# Designing a nanobody against an HPt domain-containing protein

The target was an HPt domain-containing protein from Burkholderiales.

Target sequence: MHYDPREALERIDNDTDLLAMLIKVFIKECPNYIGKLQTACDRQDLSALGDAAHNVKGASAAIGFEDCRSLAEELEVTCRQSGVKSISHFENSTARLIEILNTCETPLNDWAKKNRA

Starting nanobody, numbered sequentially along the chain: QVQLVESGGGLVQAGGSLRLSCAASGAEGKFSVMTWFRQAPGKEREFVAAVLYPFGLTTYLPSVKGRFTISRDNAKNTVYLQMSSLKPEDTAVYYCGGDENYFSILYENPDYWGQGTQVTVSS

Backbone model:
Amino acid sequence: MHYDPREALERIDNDTDLLAMLIKVFIKECPNYIGKLQTACDRQDLSALGDAAHNVKGASAAIGFEDCRSLAEELEVTCRQSGVKSISHFENSTARLIEILNTCETPLNDWAKKNRA
Amino acid sequence: QVQLVESGGGLVQAGGSLRLSCAASGAEGKFSVMTWFRQAPGKEREFVAAVLYPFGLTTYLPSVKGRFTISRDNAKNTVYLQMSSLKPEDTAVYYCGGDENYFSILYENPDYWGQGTQVTVSS
Repeated sequence: MHYDPREALERIDNDTDLLAMLIKVFIKECPNYIGKLQTACDRQDLSALGDAAHNVKGASAAIGFEDCRSLAEELEVTCRQSGVKSISHFENSTARLIEILNTCETPLNDWAKKNRA
Repeated sequence: QVQLVESGGGLVQAGGSLRLSCAASGAEGKFSVMTWFRQAPGKEREFVAAVLYPFGLTTYLPSVKGRFTISRDNAKNTVYLQMSSLKPEDTAVYYCGGDENYFSILYENPDYWGQGTQVTVSS
């Protein structure tokens, strides 16, 4: 897992305290993101799954968490494509996104601790 | 309809204090973040402070940290900015903002804005 938020930090004039606070918010929201992704996937509700992925994509982009943002975007795009779809088609993509959300706390917190004022 | 109304601005001498209020009507429980921004004449609008609900996390512009305190009264749907040790460079129109998205504070353009309240700090 790789986290380098230099571009996100530049957008806020290198305010490391603000970014550290937004990282805390992202981490605190991870259970909610995971819950919505899992529920939508379990119900085979691709509209809800796409919406849940969209929310994760936006939050990830805001803190520059590119690995998570790209997985969330991939899932969102797949969910919104027309055609025949099955639960197995999306299970792997959803599982990958959930895994990164389950394991992101340490690398995100490590950055926040090193750059706290 | 959502309305944000700022109050409490005025003229104060350097070193003085003011308390700004922002009453949000029509938005009970809607906002995840409430923010104060300010804009001095001829300058871009800048972030001052935010409070994130329900976590109670707060953050501040570095130059006001330790001098300003943001707080929220959920029962009154009101956010406050207690300003102390005021300096002439704090002179600006102060705007209250609100948004459902926690990360909107990065954009300095929340979905809802008030009309602003003038704060003038004399030397």

All structures and binding outcomes here were predicted by computation, not measured.

## Round 1

The starting nanobody, the first parent sequence, received T to N at position 59 in CDR2 and, in CDR3, Y to R at 102, I to V at 105 and Y to L at 107. Prediction placed this variant below the parent sequence. Neither had a reliable binding pose, so contacts could not explain the difference.

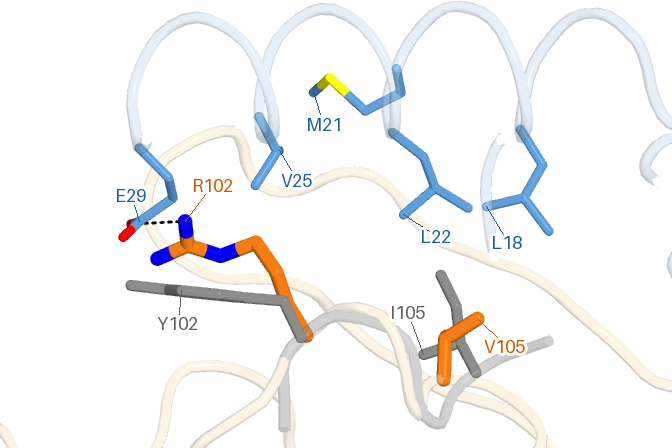
Positions 102 (Y to R) and 105 (I to V) near target L18, M21, L22, V25 and E29, with old side chains gray, new ones orange and target residues blue. Here and below, any dashes link polar atoms that lie close in one sampled model; the discussion ignores those that don't recur across predictions.

## Round 2

E to S at position 100, in CDR3, was expected to leave binding about as it was. S100 made no lasting contact with the target, and the mutation was not kept.

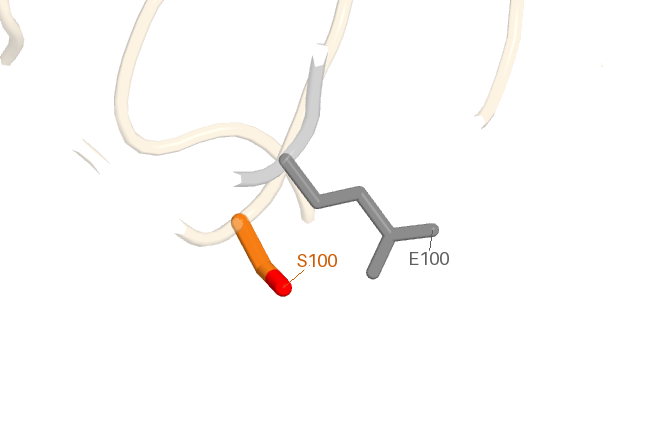
E to S at position 100, with no target residue near enough to draw.

## Round 3

With L to K at position 106, in CDR3, predicted affinity was lost. The mutation put a charge in place of a hydrophobic side chain, but with both poses uncertain, the cause was unclear.

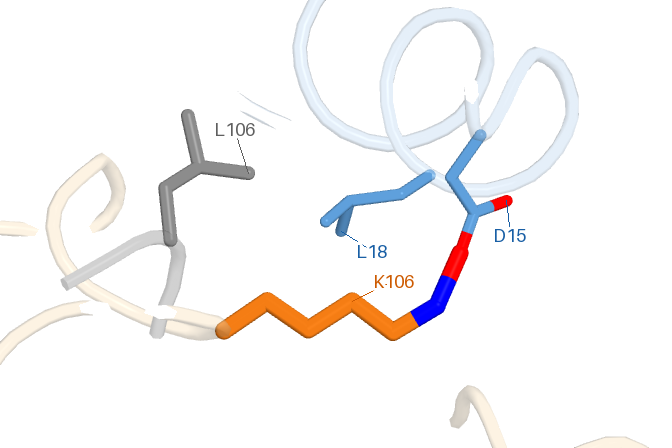
L to K at position 106 near target D15 and L18, with the old binder laid onto the new pose.

## Round 4

The variant with L to P at position 52, in CDR2, was modelled as a weaker binder. Proline restricts the backbone and may have distorted the loop, although there was no dependable pose to check this against.

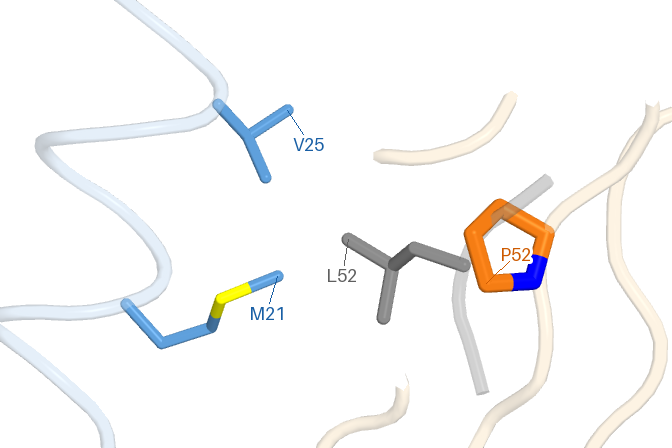
L to P at position 52 near target M21 and V25.

## Round 5

T to S at position 58 in CDR2 was combined with Y to L at 102, L to D at 106 and Y to H at 107 in CDR3. In sum, the prediction was a setback. The pose remained unresolved, and the starting design stayed the parent sequence.

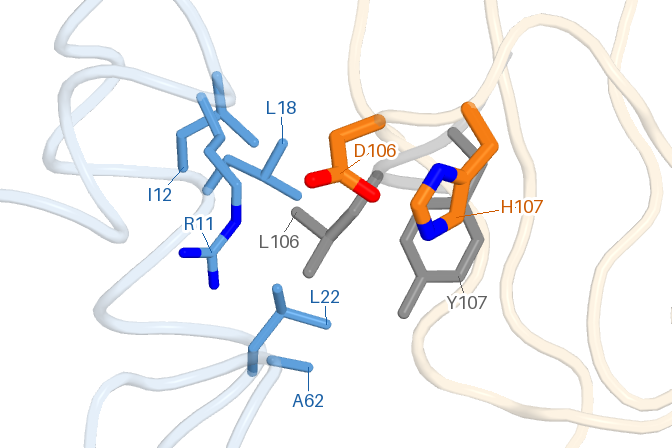
Positions 106 (L to D) and 107 (Y to H) near target R11, I12, L18, L22 and A62.

## Round 6

The mutations were V to I at position 33 in CDR1, P to K at 54 and F to Y at 55 in CDR2, and P to F at 110 in CDR3. Modelling put the variant about level with the parent sequence.

Defined contacts nevertheless appeared. K54 formed a salt bridge with target E29, while Y55 lay against target V25, K28 and E29 and hydrogen-bonded to E29. I33 and F110 held no steady contacts. Why the new interactions brought no net gain was unclear, and the set was dropped.

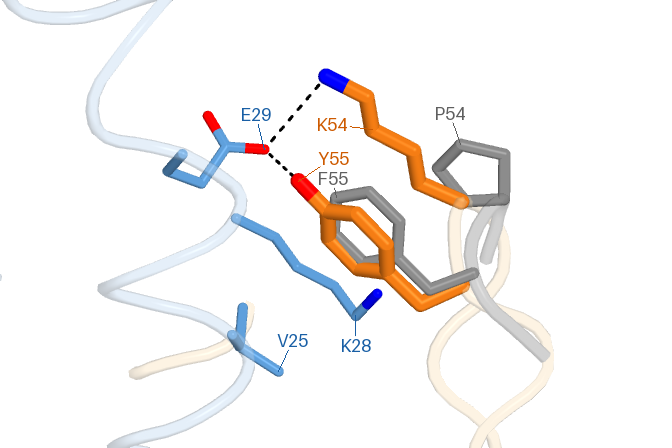
Positions 55 (F to Y) and 54 (P to K) near target V25, K28 and E29.

## Round 7

F to N at position 103, in CDR3, was expected to weaken binding. Exchanging an aromatic ring for a small polar amide may have removed useful hydrophobic surface, but neither pose was firm enough to show where.

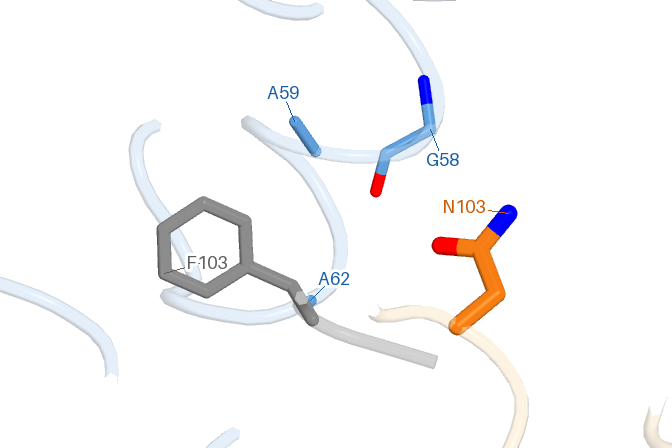
F to N at position 103 near target G58, A59 and A62, with the old binder laid onto the new pose.

## Round 8

As a result of T to F at position 59, in CDR2, computed affinity fell. The ring may have been too bulky for the site, though no trustworthy pose supported that inference.

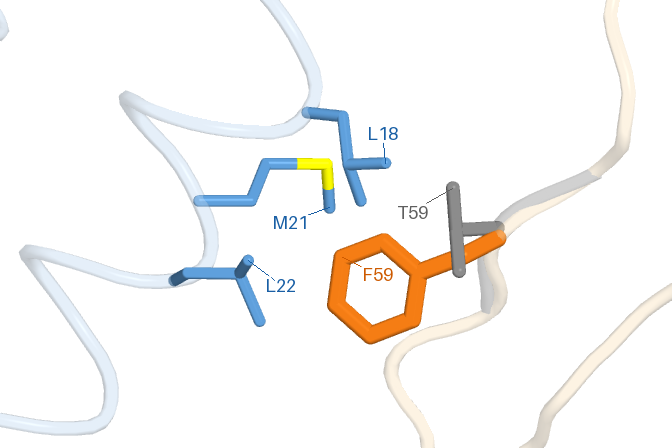
T to F at position 59 near target L18, M21 and L22, with the old binder laid onto the new pose.

## Round 9

This round paired F to Y at position 55 and T to A at 59 in CDR2 with Y to P at 102 and I to F at 105 in CDR3. The variant was a stronger predicted binder and became the parent sequence.

A defined pose replaced the uncertain one. Y55 again met target V25, K28 and E29, hydrogen-bonding to E29, an interaction open to tyrosine's hydroxyl but not to phenylalanine's ring. F105 rested on target L18 and L22, P102 on V25, and A59 grazed L18 and M21. Covering this hydrophobic helix face probably helped, but no single mutation could be credited.

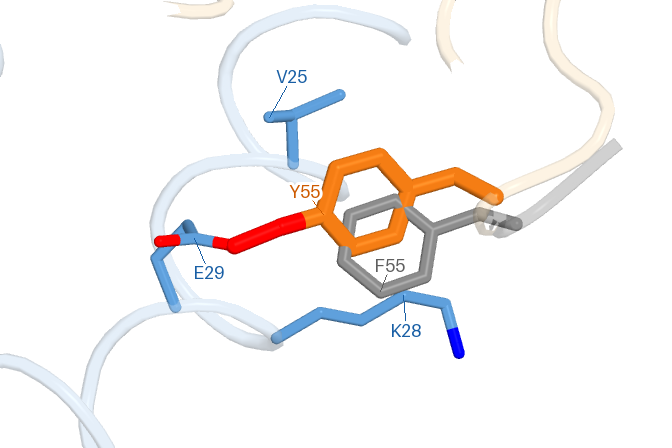
F to Y at position 55 near target V25, K28 and E29.

## Round 10

The mutations were S to R at position 32 in CDR1, L to V at 52 in CDR2, and L to N at 106 and P to I at 110 in CDR3. The predicted result was a large improvement, and all four were carried forward.

Where S32 had made no steady contact, R32 formed a salt bridge with target E29. V52 kept the leucine's contact with target V25 and added M21. Nearby, binder L57 gained contacts with target V25 and K28, and binder A59 settled onto L18. N106 gave up the leucine's packing on target L22 and A62, and position 110 stayed uninvolved. The charge pair and fuller CDR2 packing plausibly outweighed that loss.

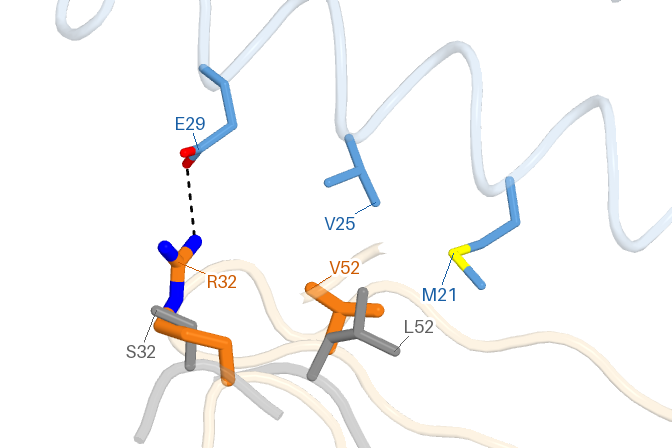
Positions 52 (L to V) and 32 (S to R) near target M21, V25 and E29.

## Round 11

R to N at position 32, Y to N at 55, F to Y at 103 and F to M at 105 were made together. Prediction placed the variant far below the parent sequence, and it was discarded.

The pose became unreliable. R32 and Y55 had both engaged target E29, F103 had covered target L22, V25, F26, A59 and A62, and F105 had covered L18, M21 and L22. The asparagines lacked the charge and ring they replaced, while Y103 brought a hydroxyl to a nonpolar site. Any of these could have contributed.

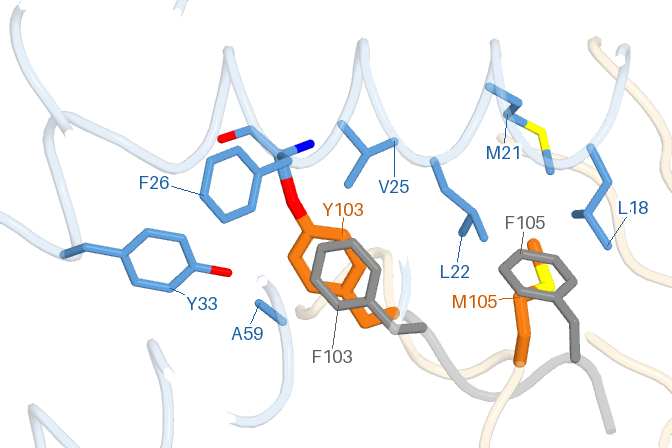
Positions 103 (F to Y) and 105 (F to M) near target L22, V25, F26 and Y33.

## Round 12

The combination of R to F at position 32, Y to S at 55, L to I at 57 and F to Y at 103 was expected to weaken binding greatly. Again no reliable pose survived. Both partners of target E29 were replaced, as were F103 and L57, which had spanned target M21, K24, V25 and K28. The individual costs could not be separated.

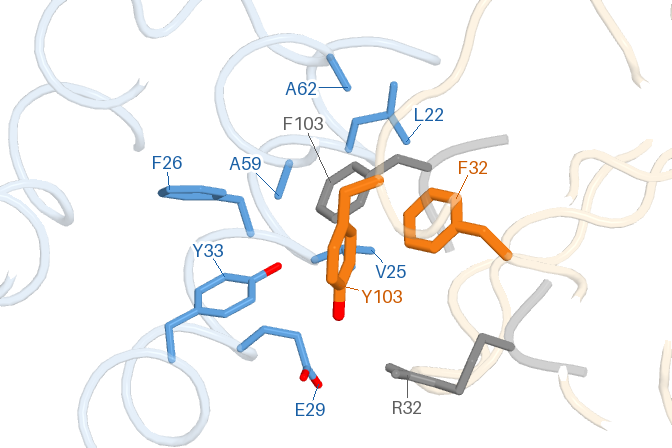
Positions 103 (F to Y) and 32 (R to F) near target V25, F26, E29 and Y33.

## Round 13

With R to G at position 32, G to D at 56, A to T at 59 and P to Y at 102, much predicted affinity was lost. The pose dissolved, and with it the salt bridge to target E29. G56 had made no steady contact, A59 had met target L18 and M21, and P102 had only brushed L22 and V25. Replacing a glycine and a proline may also have reshaped the loops.

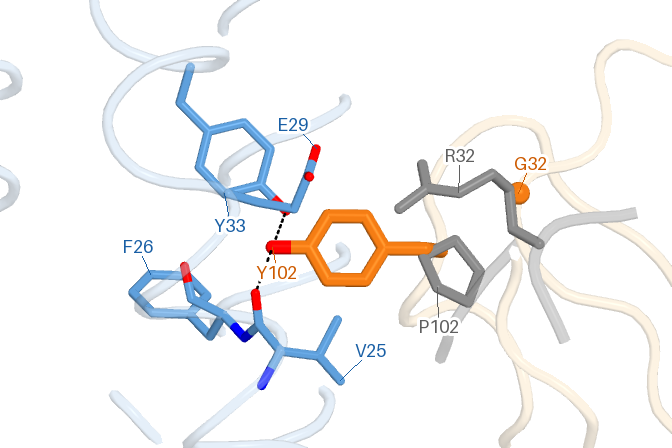
Positions 102 (P to Y) and 32 (R to G) near target V25, F26, E29 and Y33.

## Round 14

Carrying only R to G at position 32, the nanobody was a weaker predicted binder than the parent sequence. G32 could not reach target E29, and new contacts of binder F47, Y55 and P62 with target L18, V25 and D15, respectively, did not compensate. This suggested that the salt bridge was valuable, and that the steeper fall in round 13 involved other mutations too. R32 was retained.

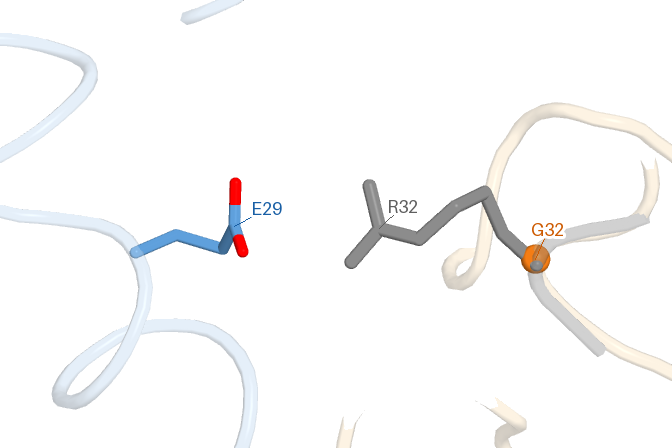
R to G at position 32 near target E29.

## Round 15

Y to S at position 55, L to I at 57 and T to A at 58 in CDR2 were joined by P to T at 102 in CDR3. The modelled outcome was a large setback, with no dependable pose even though R32 remained. T58 and P102 had touched the target only lightly, so the broader contacts of Y55 and L57 along target M21 to E29 were the likelier losses, though neither was tested alone.

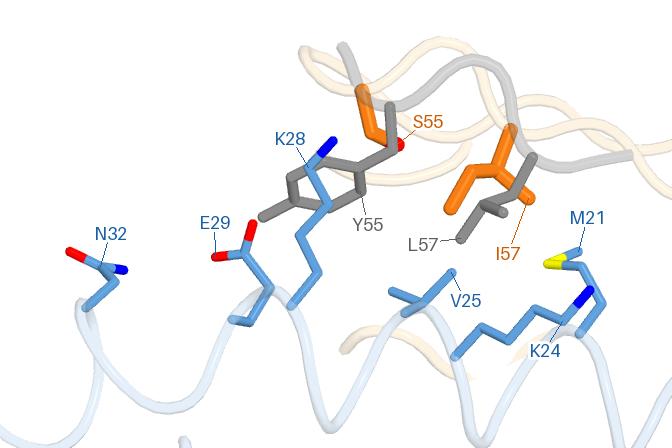
Positions 57 (L to I) and 55 (Y to S) near target M21, K24, V25, K28 and E29.

## Round 16

F to V at position 105, in CDR3, was computed to rank far above the parent sequence, and the variant took its place.

V105 kept the contacts with target L18 and L22 but lost M21. Meanwhile, framework F47 gained target L18, and binder F103 extended to target I63. The smaller side chain probably let its neighbors seat more closely. Valine had also appeared here in the rejected set of round 1, so its benefit may have depended on the surrounding residues.

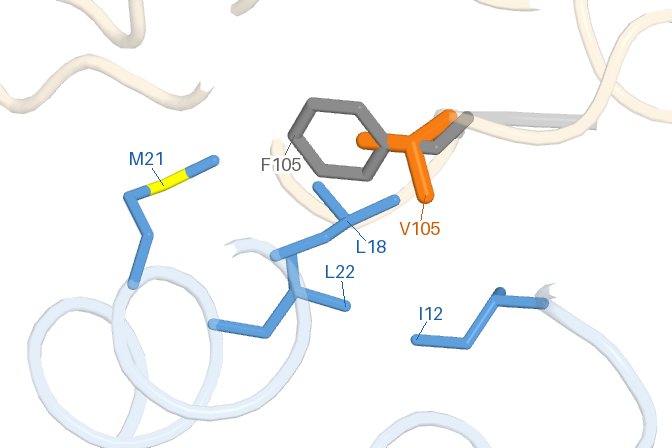
F to V at position 105 near target I12, L18, M21 and L22.

## Round 17

Together, G to D at position 29 in CDR1, A to T at 59, E to S at 100 and N to V at 106 were expected to leave binding essentially unchanged. Binder positions 29 and 100 still made no steady contact, T59 met target L18 and M21 as alanine had, and V106, like N106, only skimmed target R11 and I12. The parent sequence stood.

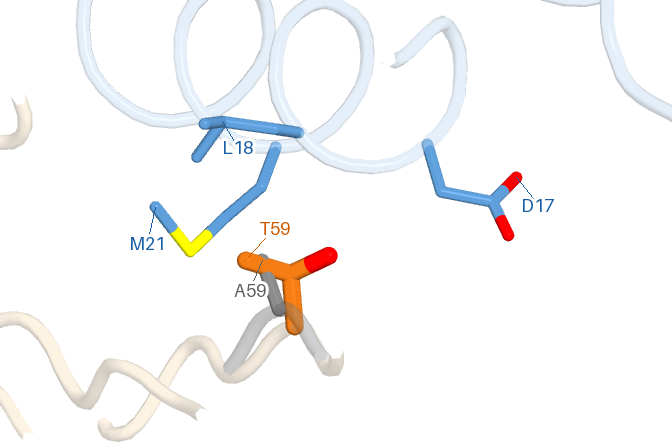
A to T at position 59 near target D17, L18 and M21.

## Round 18

As a result of Y to R at position 55, L to E at 57, A to F at 59 and F to Q at 103, predicted affinity dropped sharply. No reliable pose remained. Charged or polar groups replaced three side chains that had packed around target V25, K28 and F26, and a large ring replaced the methyl facing L18 and M21. Both poor hydrophobic matching and crowding were plausible causes.

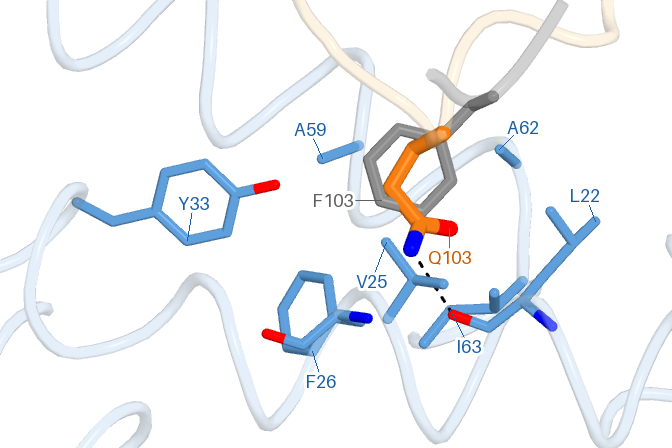
F to Q at position 103 near target L22, V25, F26, A59, A62 and I63.

## Round 19

With A to T at position 59 alone, the variant was about as effective a predicted binder as the parent sequence. Contacts with target L18 and M21 were preserved, suggesting room for a small side chain of either kind. Alanine was retained.

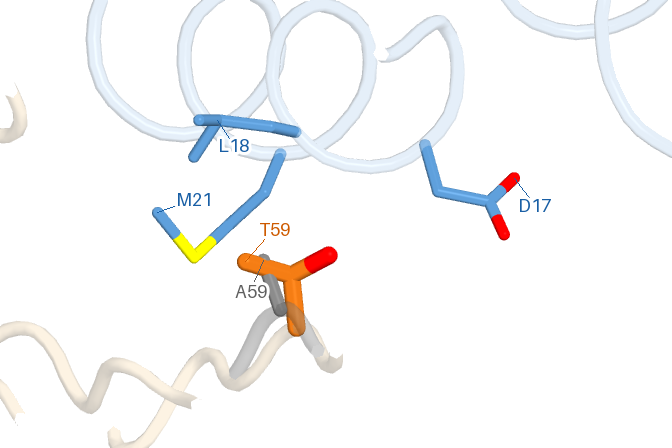
A to T at position 59 near target D17, L18 and M21.

## The final design

The best design came from round 16 and included the mutations of rounds 9 and 10. It had a confidently modelled interface and was predicted to bind far better than the start.

Final sequence: QVQLVESGGGLVQAGGSLRLSCAASGAEGKFRVMTWFRQAPGKEREFVAAVVYPYGLTAYLPSVKGRFTISRDNAKNTVYLQMSSLKPEDTAVYYCGGDENPFSVNYENIDYWGQGTQVTVSS

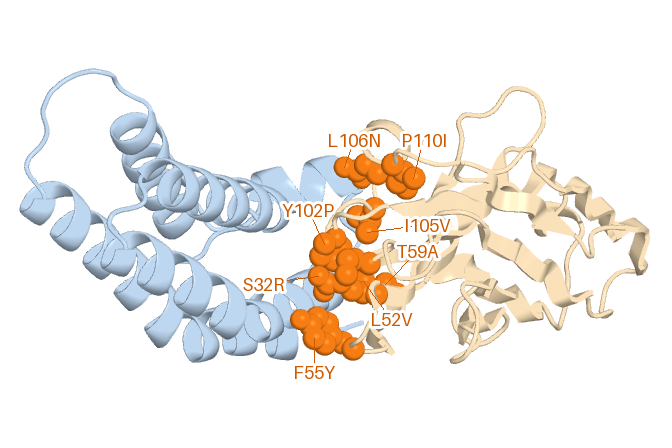
The final complex, with the target pale blue, the binder pale orange and side chains that differ from the start as orange spheres.

The predictions favored nonpolar coverage of the target's helical patch at L18, M21, L22, V25 and F26. Binder F103 had the widest reach, extending to target A59, A62 and I63, and every variant replacing it with a more polar residue fared worse. Around it, compact side chains were favored: valine over phenylalanine at 105, and alanine or threonine at 59. V52, L57, P102 and framework F47 completed the packing.

At the patch's edges, the models favored complementary polar groups. R32 paired with target E29, Y55 offered it a ring and a hydrogen bond, and framework K65 paired with target D17. Binder positions 29, 100 and 106 tolerated the substitutions tried in the final interface. The predictions argued against removing the charge at 32, adding bulk at 59 or putting polar groups at 103 and, on evidence from combined mutations only, against disturbing Y55 and L57.